The target was the cytotoxic translational repressor of a toxin-antitoxin stability system from Alphaproteobacteria, or possibly one domain of it: MTGTSRFTVSYPAAAQFASLPSAEKSALERLFASDEIDRPTTTKPTGDGRFVSRLGGKRVLWRRESRDGRPEILSIVDHSFVQA

The starting design was a 70-residue minibinder: MSKKIKKLIDKLLKKYSKEYDLSDKEKEAFRTMMKNVVEVFGLSPKKVEKNGKKIAKKFDKYRKVLKKNQ

Computed backbone of the complex, before any changes:
């Protein structure tokens, strides 16, 4: 599965998405299905039409596709990628 | 993204594409993942160097998950 009715998942992010626990996959679907995705406490723009949103302890990089405006997930990462 | 970080990503890609025997599609996915991690966390060149191996190891784990599902 490379996405849902609420978002698509880019090829670089597909493994990250597939590796999410079920609860986090469901939370991600609810995030894009609700007004929460648009809240400034949840989502911050990065420039160039991209956004970073919180998903529990993770960060989700995404953009709106030019074809249909549907969210496309570009990356799902946490702090284990970047230690001091 | 700075020129220095692009060069570091290219260096990491060359090293780990050989080590993990990455396909062309996997090489481009690795490059994209590195760029995205840099952007999400605002990594400096020093942090890219420091964390490059860990990020590459996570990529290898993720691509193996994808291969299992085919």

The binder met the site with its second and third helices. Helix 2 ran from target Tyr11 and Pro12 across a strand surface, where nonpolar Leu61 and Val77 lay near Arg50 and Arg59. Helix 3 covered target Ala15 and the stretch from Ser80 to Ala84, including the Phe81 ring. All structures and binding effects described here were predicted by computation, not measured.

## Trial 1: N36Y+V37F+V40M+Y62H

Binder Asn36 originally hydrogen-bonded to the target's Leu74 backbone, while Val37 touched target Phe81. Binder Val40 sat against target Arg59, Leu61 and Val77, and binder Tyr62 against Ala15, Gln16, Ser19 and Phe81. The combination amounted to a neutral change for predicted binding and was dropped.

The new His62 bonded to the backbone of target Tyr11 and Ala15, but the Leu74 bond and some helix 2 packing disappeared. Gains and losses may have cancelled.

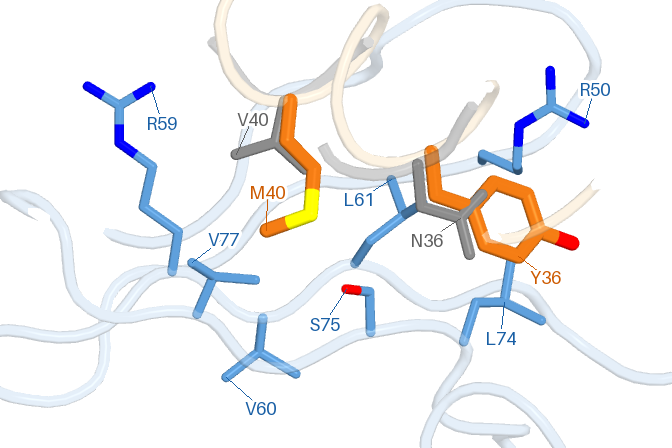
V40M and N36Y, with old side chains gray, new ones orange, and target residues including Arg59, Leu61, Leu74 and Val77 blue. These views use one predicted model apiece and draw its polar contacts as dashes; the text follows the consensus of the predictions, so the two can differ.

## Trial 2: I55S

Ile55, in binder helix 3, rested on target Phe81. No effect on affinity was predicted for I55S, and the starting design stayed.

Serine made no lasting contact, and the binder shifted, with its Lys50 reaching target Phe81. The rearrangement may have compensated for the lost nonpolar surface.

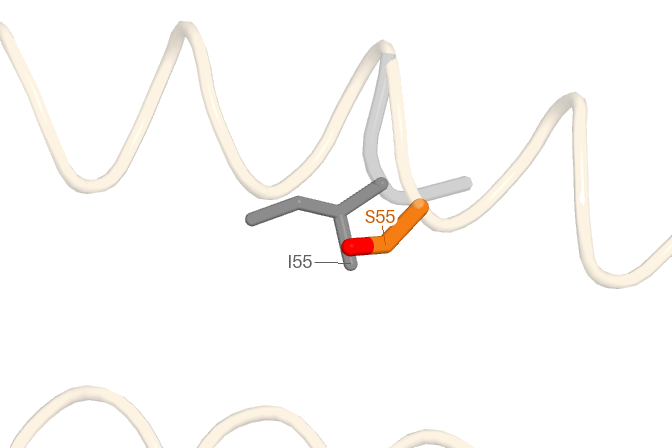
I55S, with the old binder laid onto the new pose and no target residue near enough to draw.

## Trial 3: F41M

Phe41, in binder helix 2, spread across target Arg59, Val77, Asp78, His79 and Val82. Following F41M, the binder was predicted to bind about as strongly as before, and the edit was not kept.

Methionine held only target Val77. The reduced contacts did not explain the tie, though a long, flexible nonpolar chain can sometimes stand in for a ring.

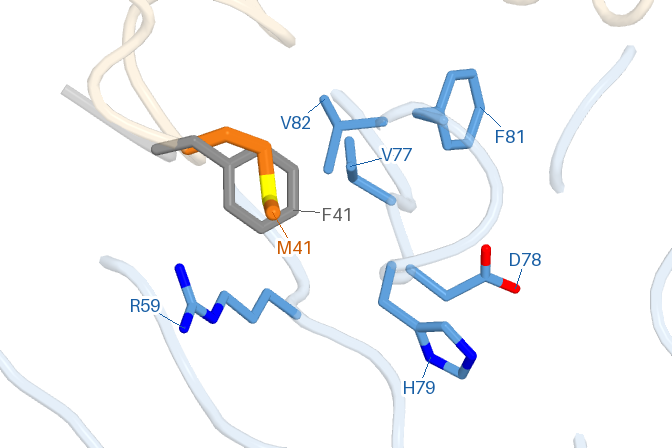
F41M beside target Arg59, Val77, Asp78, His79 and Val82.

## Trial 4: E28R+T32I

In binder helix 2, Glu28 had no regular partner on the target, and Thr32 touched target Pro12. Computed affinity following E28R+T32I turned out essentially unchanged, so neither edit was retained.

Arg28 found no partner either, and Ile32 met the same proline, suggesting that this contact did not require threonine's hydroxyl.

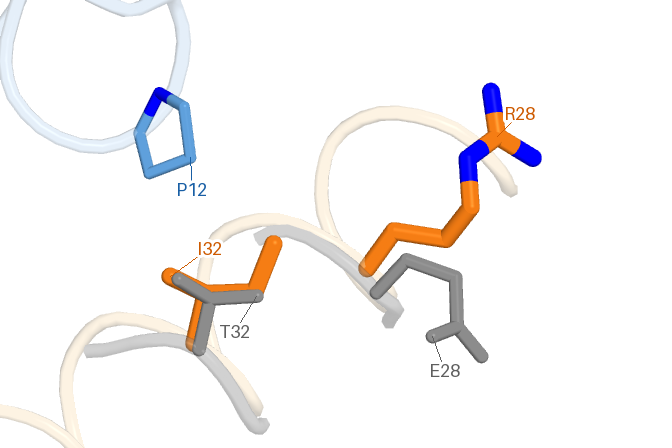
T32I and E28R, shown with target Pro12.

## Trial 5: L43I

Leu43, in the loop between binder helices 2 and 3, leaned on target Val82. With L43I on the binder, predicted affinity roughly matched the running best, which remained the starting design.

Isoleucine preserved that contact, which perhaps sufficed, although binder Asn51 let go of target Val82 and Gln83.

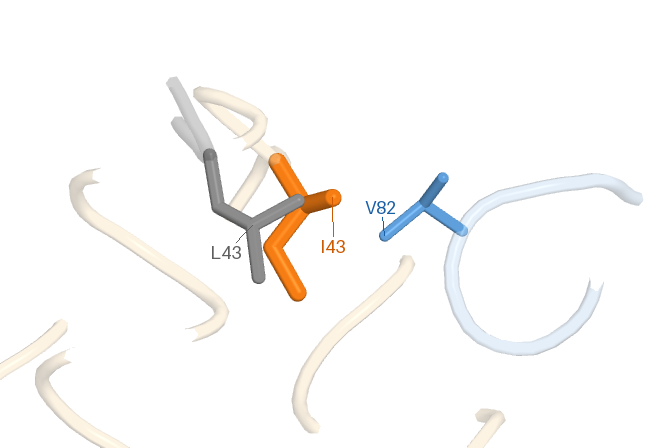
L43I next to target Val82.

## Trial 6: K54R+K67R

In binder helix 3, Lys54 lay against target Phe81, while Lys67 made no persistent contact. K54R+K67R counted as an upgrade to predicted binding and became the running best.

Arg54 reached target Gln83 as well as Phe81, while binder Ile55 eased away from that ring. Arg67 remained unengaged. The broad guanidinium group at position 54 seemed the likelier contributor, but the edits were never separated.

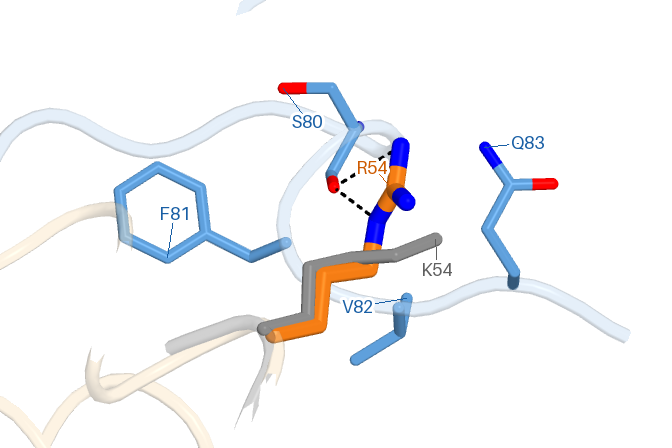
K54R alongside target Ser80, Phe81, Val82 and Gln83.

## Trial 7: F41V

This edit replaced binder Phe41, whose ring spanned the target from Arg59 and Val77 to Val82. The predicted effect of F41V on affinity was detrimental, and phenylalanine stayed.

Valine only grazed target Val77 and Val82. Since methionine had been tolerated, the position probably needed reach more than aromaticity, and a short, branched side chain could not supply it.

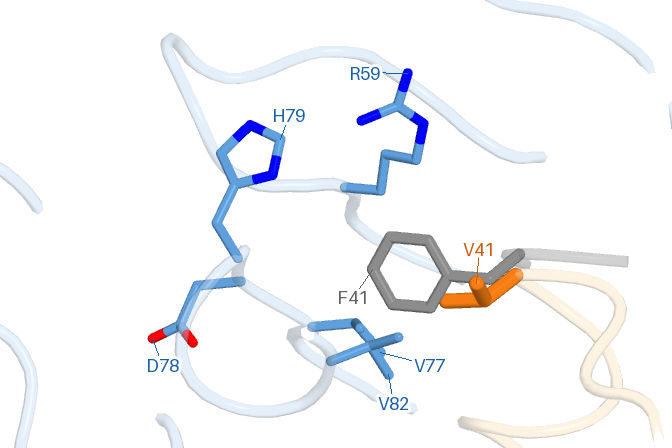
F41V facing target Arg59, Val77, Asp78, His79 and Val82.

## Trial 8: I55L+V65I

In binder helix 3, Ile55 now only brushed target Phe81, and Val65 touched target Ala15. Following I55L+V65I, the binder was predicted to bind more strongly, and both edits were carried forward.

Leu55 settled onto Phe81 and Ile65 kept Ala15, although binder Met33 left Phe81. Leucine's different branching may have suited the ring, and isoleucine added nonpolar bulk, but neither could be credited alone.

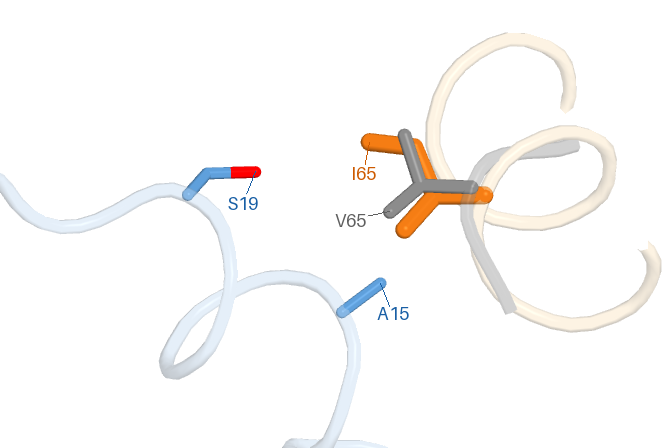
V65I near target Ala15 and Ser19.

## Trial 9: V40W

Val40, in binder helix 2, nestled against target Arg59, Leu61 and Val77, its backbone hydrogen-bonded to Arg59. Predicted affinity following V40W turned out far lower, and the edit was rejected.

No reliable binding arrangement emerged, so the new contacts were unknown. The large indole plausibly could not fit where the helix lay close to the target's strands.

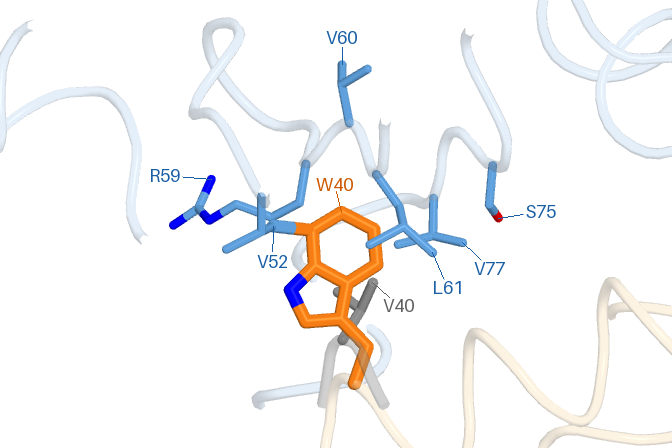
V40W, in an uncertain placement, with target Val52, Arg59, Leu61 and Val77.

## Trial 10: N51T

Asn51, in binder helix 3, touched target Val82 and hydrogen-bonded to the Gln83 backbone. With N51T on the binder, modelled affinity decreased relative to the running best, so asparagine remained.

Threonine skimmed target Phe81 and Val82 without making that bond, and binder Glu39 lost its bond to target Thr46. The shorter polar group probably could not reach as far as the amide. Yet trial 5 had lost the Gln83 bond without penalty, so that bond was unlikely to be the whole explanation.

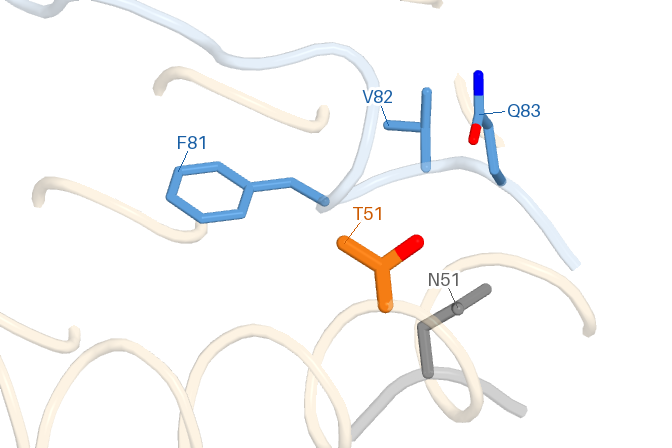
N51T beside target Phe81, Val82 and Gln83.

## Trial 11: K25L+T32I

Lys25 and Thr32, in binder helix 2, lay on target Tyr11 and Pro12 respectively. K25L+T32I was best regarded as a downgrade to predicted binding, and it was discarded.

Both new side chains kept the same partners, leaving the decline unexplained by contacts. T32I had belonged to a neutral pair earlier, but that did not establish K25L as the cause.

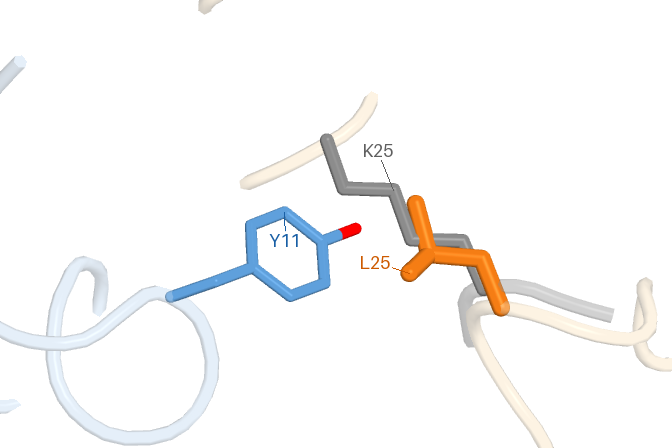
K25L against target Tyr11.

## Trial 12: A29L

Ala29, in binder helix 2, presented its methyl group to target Tyr11 and Pro12. The expected effect of A29L on affinity was beneficial, and the edit joined the running best.

Leucine engaged the same residues and probably buried more of their ring surfaces. The gain came even though binder Phe41 lost touch with target Val82.

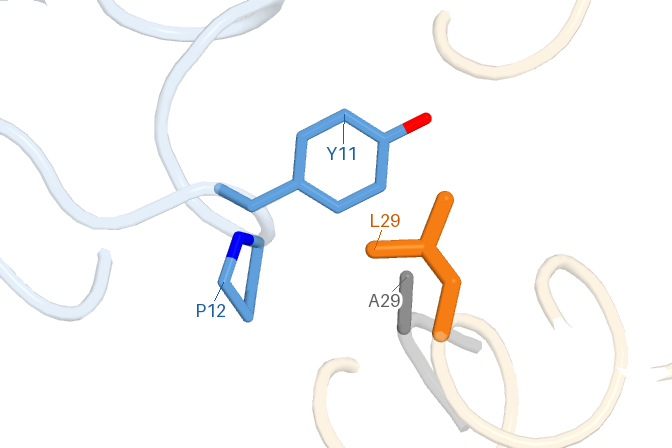
A29L with target Tyr11 and Pro12.

## Trial 13: K25L+N51G

Binder Lys25 rested on target Tyr11, while binder Asn51 held target Val82 and the Gln83 backbone. Following K25L+N51G, the binder was predicted to bind far more weakly, and the pair was dropped.

Leu25 stayed on Tyr11, but Gly51 made only glancing contact with target Phe81. Binder Arg54 picked up a bond to the Gln83 backbone while losing Val82. Glycine removed a side chain and may have loosened helix 3, consistent with a preference for asparagine, though K25L could have contributed.

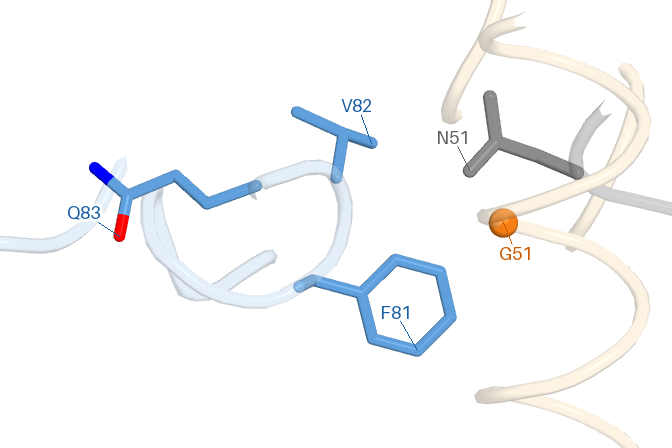
N51G near target Phe81, Val82 and Gln83.

## Trial 14: V40L

This edit lengthened binder Val40 where it met target Arg59, Leu61 and Val77. Computed affinity following V40L turned out much lower, and valine was retained.

Leucine kept the backbone bond to target Arg59 and touched Val52, Leu61 and Val77, so the contacts gave little account of so large a loss. Together with V40W, the result suggested tight space. Methionine, present in the neutral combination of trial 1, may have been accommodated through its flexibility or the accompanying edits.

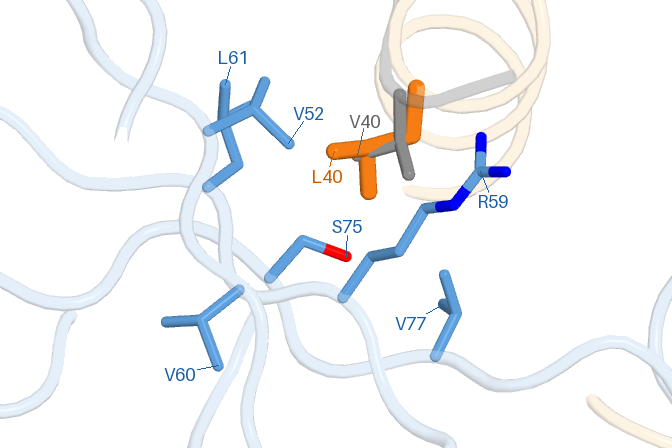
V40L among target Val52, Arg59, Leu61 and Val77.

## Trial 15: M33F

By this stage Met33, in binder helix 2, had only faint contact with target Pro12 and Gln16. With M33F on the binder, predicted affinity increased relative to the running best, and the edit was adopted.

Phe33 reached target Phe81, while binder Val37 lost contact with it in this model. A rigid aromatic side chain probably complemented the target's ring better than methionine had.

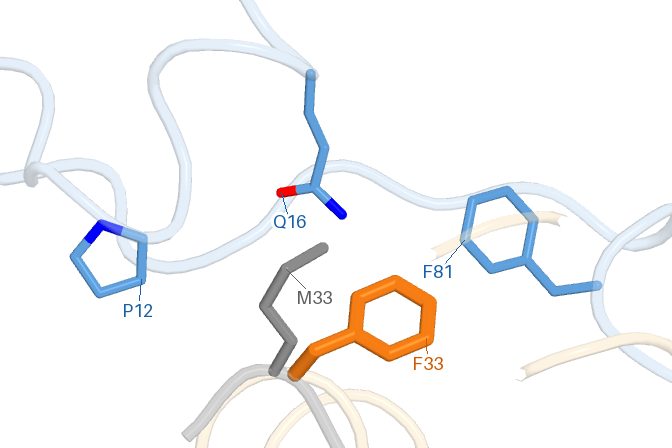
M33F with target Pro12, Gln16 and Phe81.

## Trial 16: E39R

Glu39, in binder helix 2, formed a salt bridge with target Arg50, hydrogen-bonded to Thr46 and touched Leu61. E39R came out as a neutral edit for predicted binding and was not carried forward.

Arginine gave up both polar interactions and put a positive charge near target Arg50, yet still lay against Arg50 and Leu61. The salt bridge may have been worth little, as often happens when water competes for charged groups.

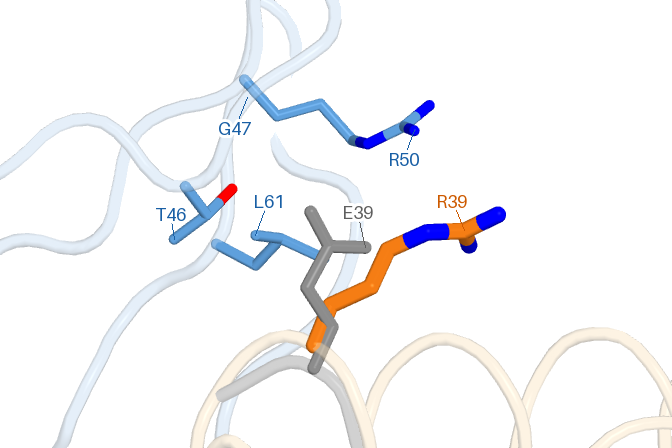
E39R beside target Thr46, Gly47, Arg50 and Leu61.

## Trial 17: L8V+K11R+K25L+R63L

Binder Leu8 and Lys11 in helix 1, and Arg63 in helix 3, had no sustained target contact, while binder Lys25 touched target Tyr11. The predicted effect of the combination on affinity was beneficial, and all its edits were kept.

Leu25 scarcely reached Tyr11, and the others stayed off the target, so contacts did not explain the gain. An effect on the binder's own fold was possible. K25L had also appeared in two unfavorable pairs and could not be assumed helpful.

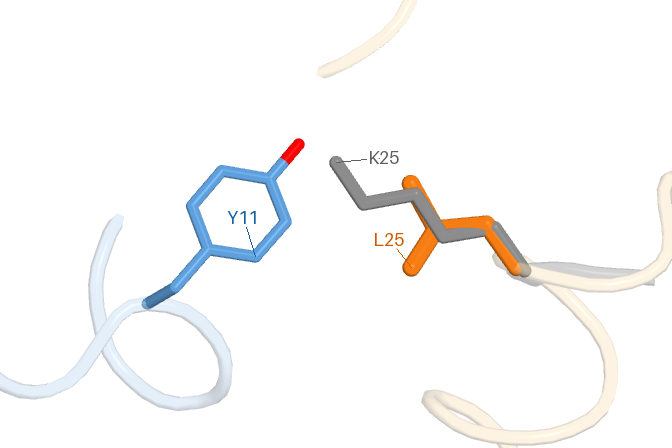
K25L near target Tyr11.

## The final design and its interface

The overall best carried L8V+K11R+K25L+A29L+M33F+K54R+I55L+R63L+V65I+K67R. It was predicted to bind far better than the starting design, with a confidently modelled interface.

Its sequence was: MSKKIKKVIDRLLKKYSKEYDLSDLEKELFRTFMKNVVEVFGLSPKKVEKNGKRLAKKFDKYLKILRKNQ

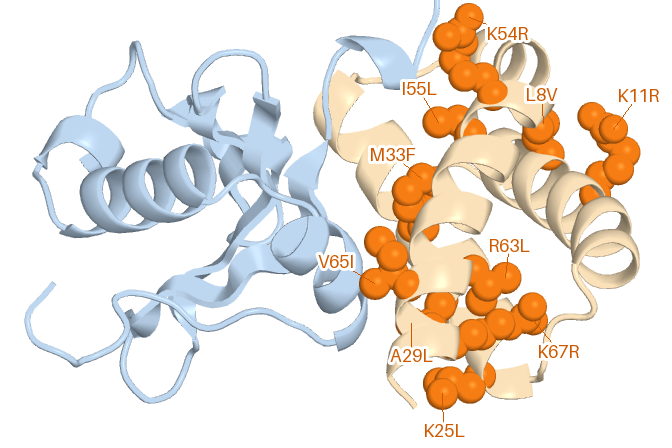
The final complex, with the target pale blue, the binder pale orange and side chains that differed from the start as orange spheres.

The predictions favored nonpolar cover for the target's rings. Leucine at binder position 29 suited target Tyr11 and Pro12, and phenylalanine at 33 suited target Phe81, each supported by a single edit. Binder Val37, Arg54, Leu55, Lys58 and Tyr62 also surrounded Phe81, while binder Ile65 and Leu66 covered target Ala15. Of these, Arg54, Leu55 and Ile65 were favored only as members of pairs.

Along the target's strands and the segment ending at Gln83, the predictions favored a compact valine at binder position 40, a long nonpolar side chain such as phenylalanine or methionine at 41, and asparagine at 51. Charge at 39 appeared to matter little. The changes to avoid, on these predictions, were tryptophan or leucine at 40, shortening 41 to valine, and threonine or probably glycine at 51.